The target is a bacterial enzyme, 6-carboxy-5,6,7,8-tetrahydropterin synthase. The site considered here comprises a stretch of helix, a short piece of strand and the neighbouring loops.

Target sequence: MFELKVTEEFASAHNLRNYQGKCENIHGHNYVVNLYVQGKELQHNEMLVDFKILKNILRTIMDYLDHKYLNDIAPFDKWNPTGENIARYIYGEASRMLLEKGINNAWVGKVEVYETSTSSATYWE

The binder is a 112-residue nanobody with this starting sequence: EVQLVESGGGLVQAGGSLRLSCVASGITLKNDPVAWYRQPPGNERDWVATIYVSITAYADSVKGRFTVSRDNAKNTLYLQMNSLEPEDTATYYCWDMRELIWGQGTLVTVSS

Here is the predicted structure of the unmutated complex.
Amino acid sequence: MFELKVTEEFASAHNLRNYQGKCENIHGHNYVVNLYVQGKELQHNEMLVDFKILKNILRTIMDYLDHKYLNDIAPFDKWNPTGENIARYIYGEASRMLLEKGINNAWVGKVEVYETSTSSATYWE
Amino acid sequence: EVQLVESGGGLVQAGGSLRLSCVASGITLKNDPVAWYRQPPGNERDWVATIYVSITAYADSVKGRFTVSRDNAKNTLYLQMNSLEPEDTATYYCWDMRELIWGQGTLVTVSS
Repeated sequence: MFELKVTEEFASAHNLRNYQGKCENIHGHNYVVNLYVQGKELQHNEMLVDFKILKNILRTIMDYLDHKYLNDIAPFDKWNPTGENIARYIYGEASRMLLEKGINNAWVGKVEVYETSTSSATYWE
Repeated sequence: EVQLVESGGGLVQAGGSLRLSCVASGITLKNDPVAWYRQPPGNERDWVATIYVSITAYADSVKGRFTVSRDNAKNTLYLQMNSLEPEDTATYYCWDMRELIWGQGTLVTVSS
């Protein structure tokens, strides 16, 4: 089993619905996102997946989320933009983009989202 | 022994529908990324669709016409093919990406 990791960042504001406390008010984070891709079989060039492909996928998703009020954009117009739901969203989008690029030997293993240097949420299936 | 067995292929008129099945034995599909591929006569295998627990993805040529699904209780992957075109004529294979296992294939022929 091989695992590749790529890291990107985005900065956005949010607030938590149905929550009492500081997070109820609009506030911002500099999010750090780790994308983990797994597989058992290397391609002919002995890479699992080209890091350029993985970085492009993750950066595309970061550009959608970056410098936004997350509560106003899909799916966070319906989901609370918690670290958990942000990780789940990124997992789904990265998985779809990886498959649509014709990668048949690797899959997204997990997504890890840091809201601060000491607090993260991780999503996997 | 680990096996993937496709079924449901056959001859259908253009505009028609078919549902393919892929039954797994010796493995559990529910946690695996599982895909449909097709091989048109005289050509290479082309990706059709993948299901990965909560995620589905489709090749552009089949979006809106084909639907991939999974029944975990039956350990079975499905491909619902609607609005079939002669260009969809191929042998259809299921592929378990984690176990690196192909099925034997099922032939679909779409006549005009």

Numbering is sequential along each chain and follows no antibody scheme. All structures and binding effects described here are computed estimates that await experimental confirmation. Each design is made from the current lead, the best sequence so far, and compared with it.

## Design 1: S54K and W95Q

The S54K/W95Q variant's predicted grip on the target is looser than before. The binder gains a positive charge in CDR2 and loses an aromatic ring in CDR3. Neither this variant nor the starting nanobody can be placed reliably on the target, so contacts offer no explanation.

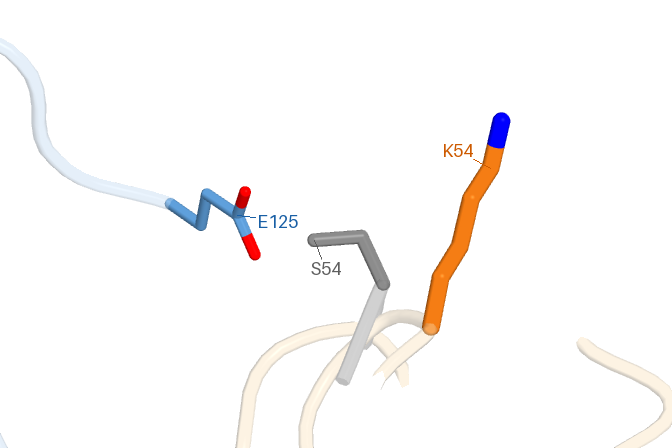
S54K near target E125, with the old side chain gray, the new one orange and target residues blue. Here and below, any dashes link polar atoms that lie close in one sampled model; the description keeps to bonds found in a majority of the models.

## Design 2: S54Y and I55H

Modeling suggests that S54Y with I55H loosens binding relative to the current lead. Both put rings with polar groups into CDR2, but their partners on the target are uncertain.

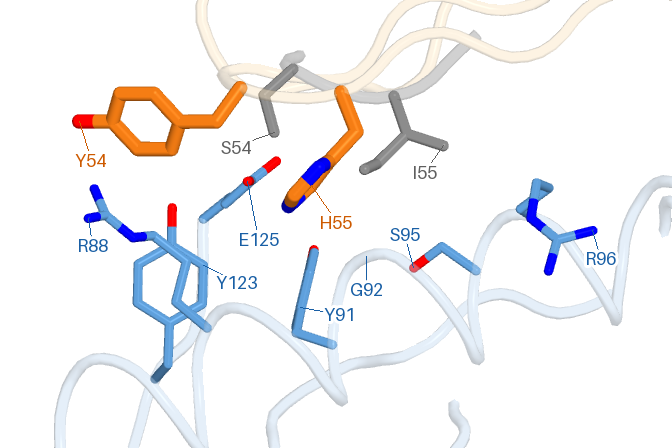
S54Y and I55H, with target residues including Y91, R96 and E125.

## Design 3: T50W

The main point about T50W is that it weakens the predicted interaction. A small CDR2 side chain becomes a bulky indole, though without a dependable pose, crowding cannot be established.

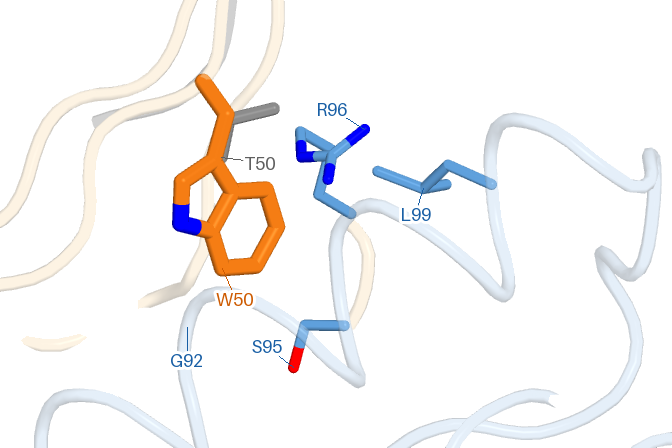
T50W near target G92, S95, R96 and L99, with the old binder overlaid on the new pose.

## Design 4: I55N and M97S

With the current lead as the baseline, I55N with M97S lowers computed affinity. CDR2 and CDR3 each trade a hydrophobic side chain for a polar one, and the binding geometry remains unresolved.

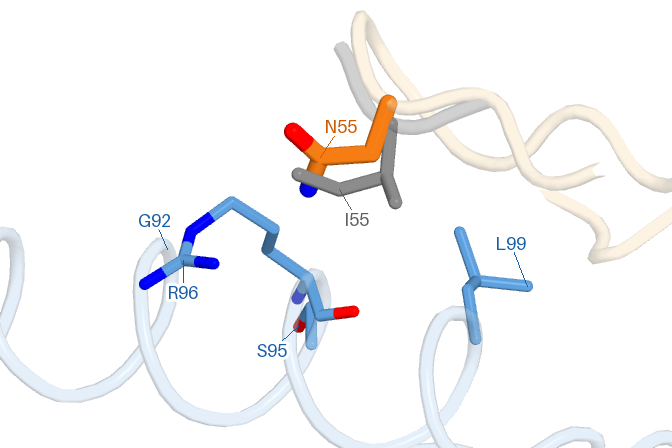
I55N near target G92, S95, R96 and L99, with the old binder overlaid on the new pose.

## Design 5: S54K and R98G

Checked computationally, S54K with R98G looks like a downgrade. The pair moves a positive charge from CDR3 to CDR2 and leaves a flexible glycine behind. No trustworthy contacts account for the result.

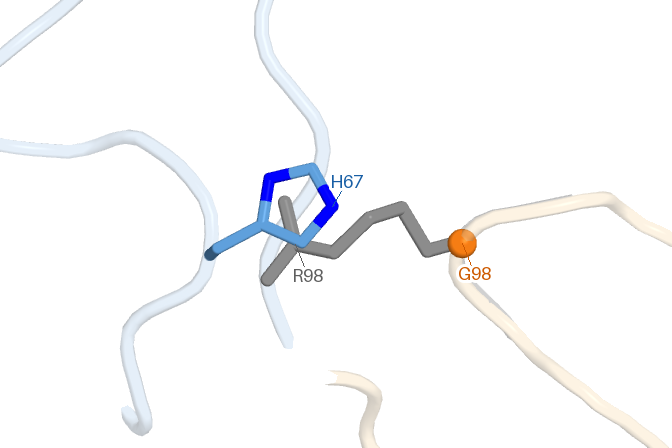
R98G near target H67, with the old binder overlaid on the new pose.

## Design 6: I55L and W95N

The I55L/W95N variant is expected to hold the target more loosely. The CDR2 substitution only shifts a branch point, while the CDR3 substitution replaces an indole with a small amide. Their effects cannot be separated or traced to contacts.

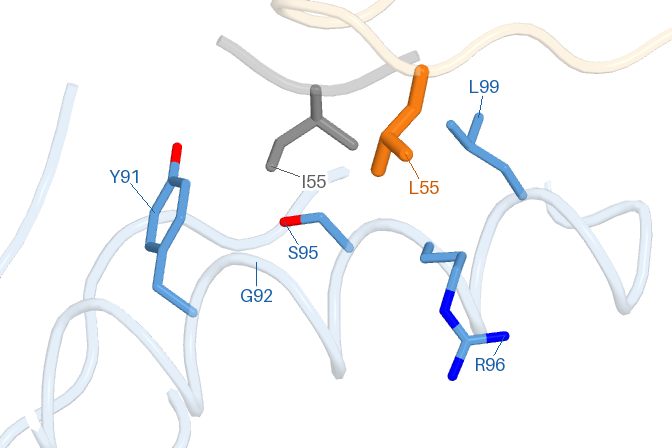
I55L with target Y91, G92, S95, R96 and L99.

## Design 7: T50W and R98E

The model suggests that T50W with R98E loosens binding. CDR2 gains bulk and a CDR3 charge is reversed, but where either residue meets the target is unclear.

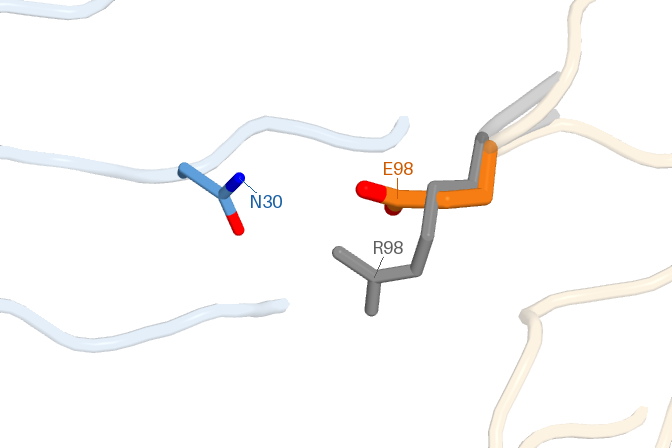
R98E near target N30, with the old binder overlaid on the new pose.

## Design 8: S54H and R98L

Together, S54H and R98L weaken the predicted interaction. An imidazole enters CDR2 and a hydrophobic side chain replaces a charged one in CDR3, again without a pose firm enough to interpret.

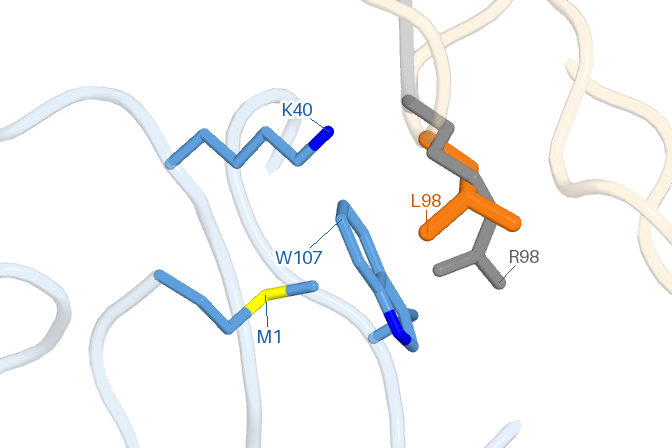
R98L with target M1, K40 and W107.

## Design 9: S54E

Against the current lead, S54E lowers computed affinity. This single substitution suggests that a longer, acidic side chain serves this CDR2 position less well than serine, although the structural cause is unknown.

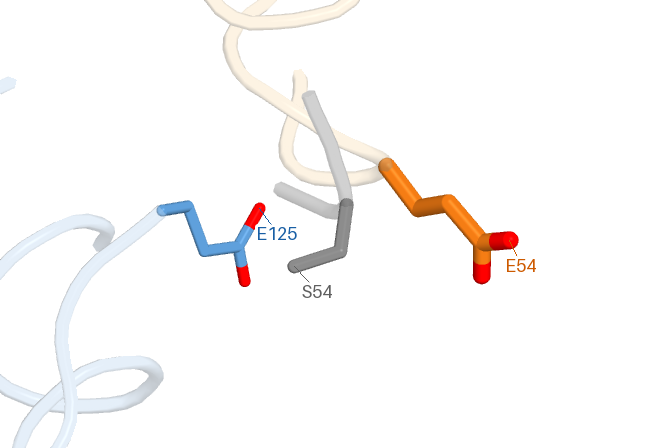
S54E beside target E125.

## Design 10: M97S

In the calculations, M97S looks like a step down. CDR3 loses a flexible, nonpolar side chain of the kind that often fills gaps at interfaces, but no particular lost contact can be identified.

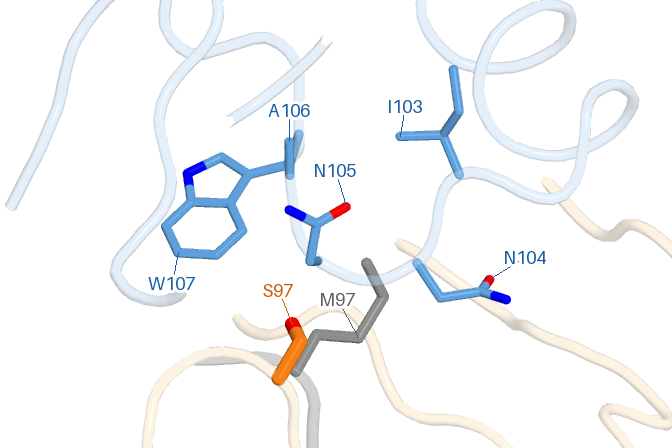
M97S with target residues I103 through W107.

## Design 11: P33T and I55A

The P33T/I55A variant's modeled grip is looser than before. CDR1 loses proline's backbone restraint and CDR2 loses nonpolar surface. Placement on the target is still uncertain, and the starting sequence remains the current lead.

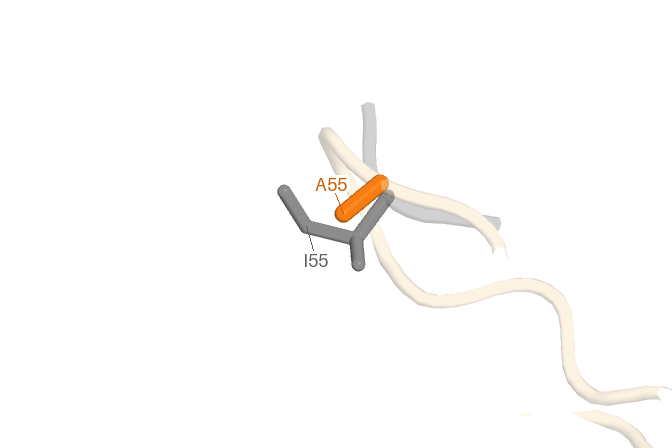
I55A, with the old binder overlaid on the new pose and no target residue close enough to draw.

## Design 12: Y52H

The modeled complex suggests that Y52H tightens binding greatly. The nanobody now adopts a credible pose, with H52 of CDR2 resting against target W107 on the strand. Histidine keeps a flat aromatic face but is shorter than tyrosine, so it plausibly fits better beside the indole. This design becomes the current lead.

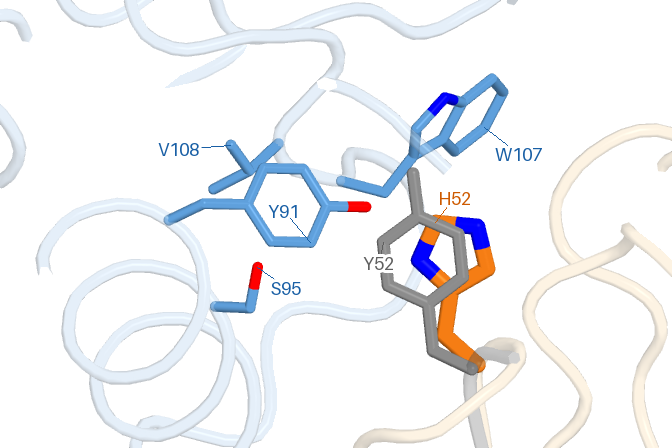
Y52H with target Y91, S95, W107 and V108.

## Design 13: M97Y

The main point about M97Y is that it sharply weakens the predicted interaction. In the current lead, M97 of CDR3 lies against target L99, N104 and W107; with tyrosine, the pose becomes unreliable. In this sequence context, a rigid ring may be harder to accommodate than pliable methionine.

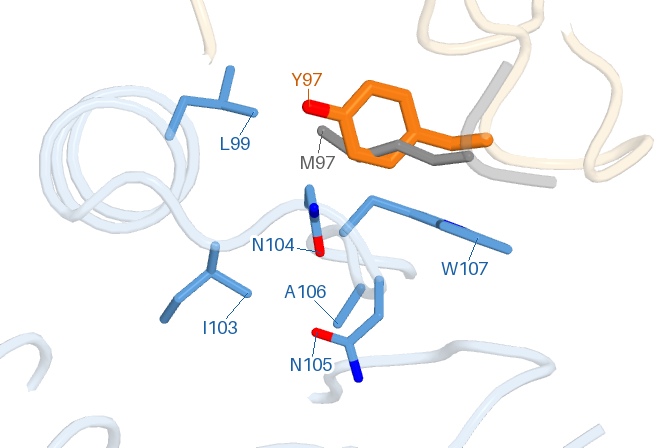
M97Y with target L99 and I103 through W107.

## Design 14: V53G and R98K

With the current lead as the baseline, V53G with R98K raises computed affinity. In CDR2, V53 presses against target E125, which glycine only grazes. In CDR3, K98 preserves arginine's backbone hydrogen bond to target K40 and its contact with target W107. Binder M97 also gains a contact with target A106.

The smaller side chains may let the loops settle differently, but neither substitution can be credited alone. Both are carried forward.

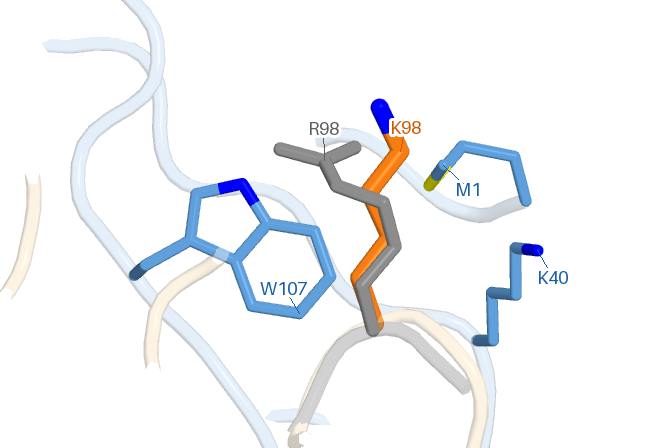
R98K with target M1, K40 and W107.

## Design 15: P33F

Checked computationally, P33F looks like a major downgrade. P33 of CDR1 sits against target W107, whereas the variant has no dependable placement. A compact residue that restrains the backbone probably suits this spot better than a projecting phenyl ring.

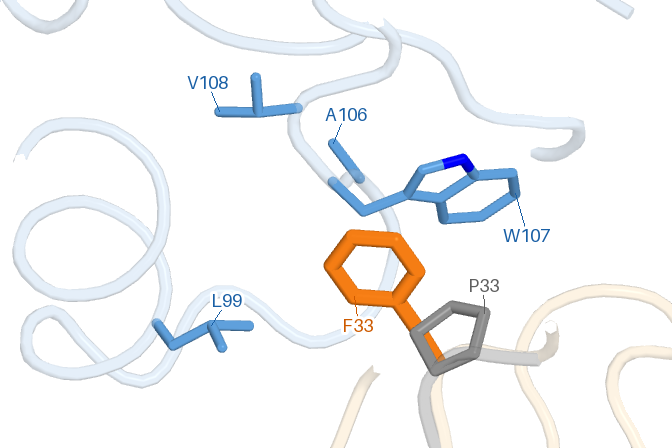
P33F near target L99, A106, W107 and V108, with the variant overlaid on the earlier design's pose.

## Design 16: G53S and L100F

The G53S/L100F variant's predicted grip is far looser than before. In the current lead, G53 of CDR2 brushes target E125, and L100 of CDR3 leans on target K40 and E41. Both substitutions add bulk and the pose becomes uncertain, so either or both could be responsible.

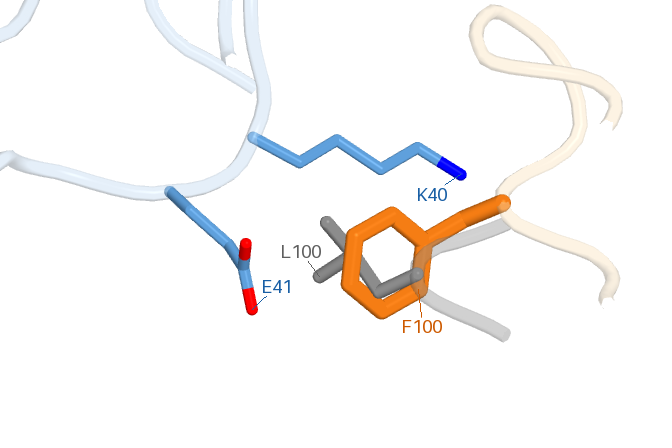
L100F with target K40 and E41.

## Design 17: I55K

Modeling suggests that I55K loosens binding greatly. I55 of CDR2 lies along the target helix at G92, S95 and R96, while the lysine variant cannot be positioned reliably. Isoleucine probably covers the flat patch left by the target's glycine, where lysine would bring a positive charge close to the target's arginine.

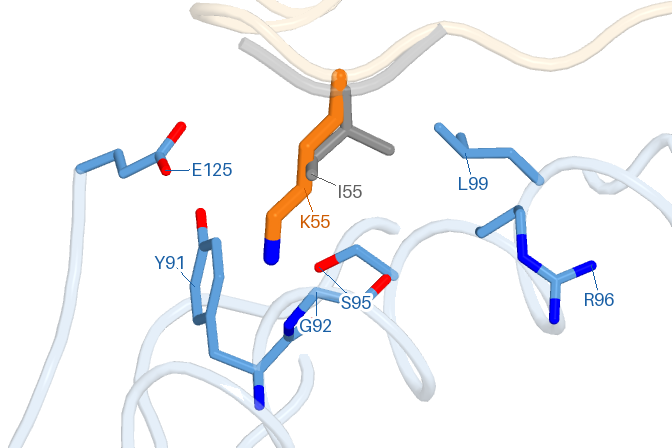
I55K near target residues including G92, S95 and R96, with the variant overlaid on the earlier design's pose.

## Design 18: M97Y

Made in a lead that now carries V53G and R98K, M97Y strengthens the predicted interaction. Binder M97 touches target N104, N105, A106 and W107. Tyrosine keeps target N104 and W107, gives up N105 and A106, and reaches L99, so its ring may usefully span helix, loop and strand.

The contrast with design 13 suggests that V53G, R98K or both allow the ring to be accommodated. This design becomes the current lead.

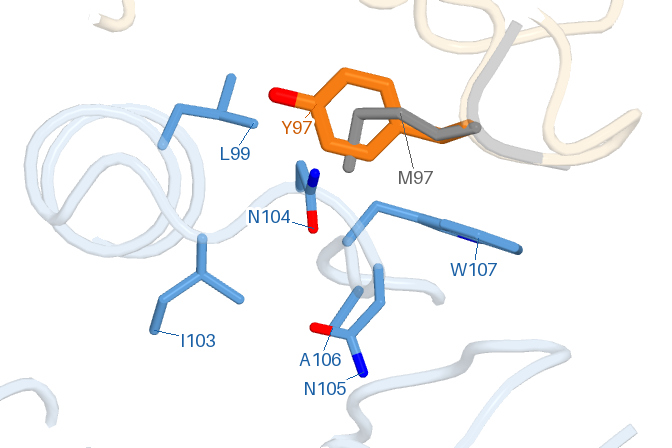
M97Y with target L99 and I103 through W107.

## Design 19: K98L

Against the current lead, K98L lowers computed affinity steeply. K98 of CDR3 rests on target W107, and the leucine variant lacks a credible pose. Lysine's unbranched chain may lie along the indole while its charged tip stays solvated, an arrangement that leucine cannot reproduce.

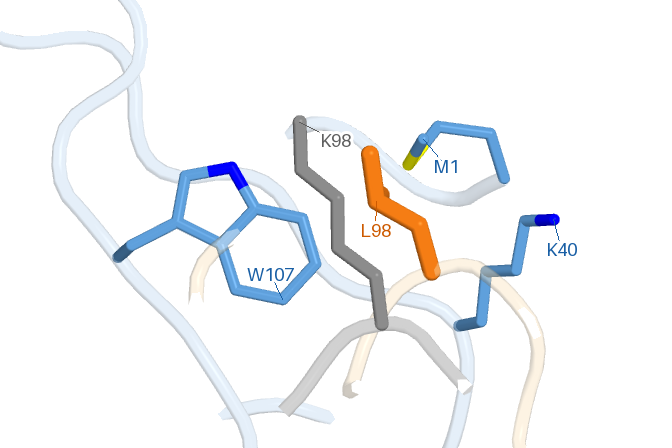
K98L with target M1, K40 and W107.

## What the target asks of a binder

The best overall is design 18, which carries Y52H, V53G, M97Y and R98K. It is predicted to bind far better than the starting nanobody, and its interface is modeled with moderate confidence.

Its sequence is: EVQLVESGGGLVQAGGSLRLSCVASGITLKNDPVAWYRQPPGNERDWVATIHGSITAYADSVKGRFTVSRDNAKNTLYLQMNSLEPEDTATYYCWDYKELIWGQGTLVTVSS

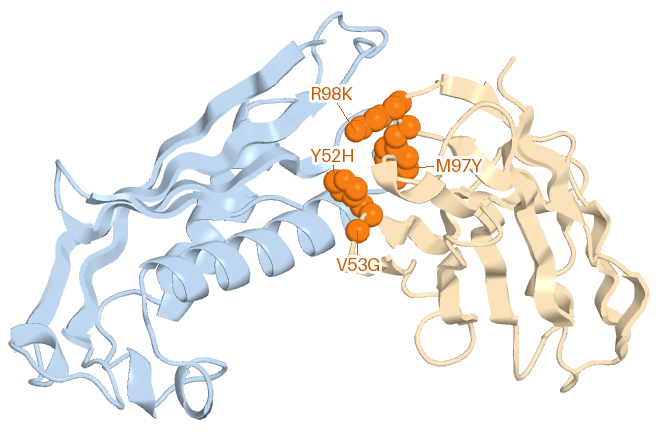
The whole final complex, with the target pale blue, the binder pale orange and side chains that differ from the start as orange spheres.

The predictions favor a binder that surrounds target W107 using all three CDRs: a compact proline at 33, histidine at 52, tyrosine at 97 and a long, basic side chain at 98. Tyrosine at 97 is favored only in the background containing G53 and K98; in the earlier lead, methionine does much better.

Along the target helix, the model places hydrophobic binder I55 against G92, S95 and R96, while binder W47, T50, A57 and Y97 gather around target L99. Binder Y37 and W95 meet target N104, with W95 hydrogen-bonding to its backbone. Binder S54 hydrogen-bonds to target E125, binder K63 forms a salt bridge with target E100, and binder L100 touches target E41. The framework contacts among these are untested by substitution.

The predictions most clearly disfavor phenylalanine at binder position 33, lysine at 55 and leucine at 98, as well as enlarging 53 and 100 together. More tentatively, since no reliable pose supports the comparisons, they favor keeping small hydroxyl side chains at 50 and 54 and avoiding serine at 97.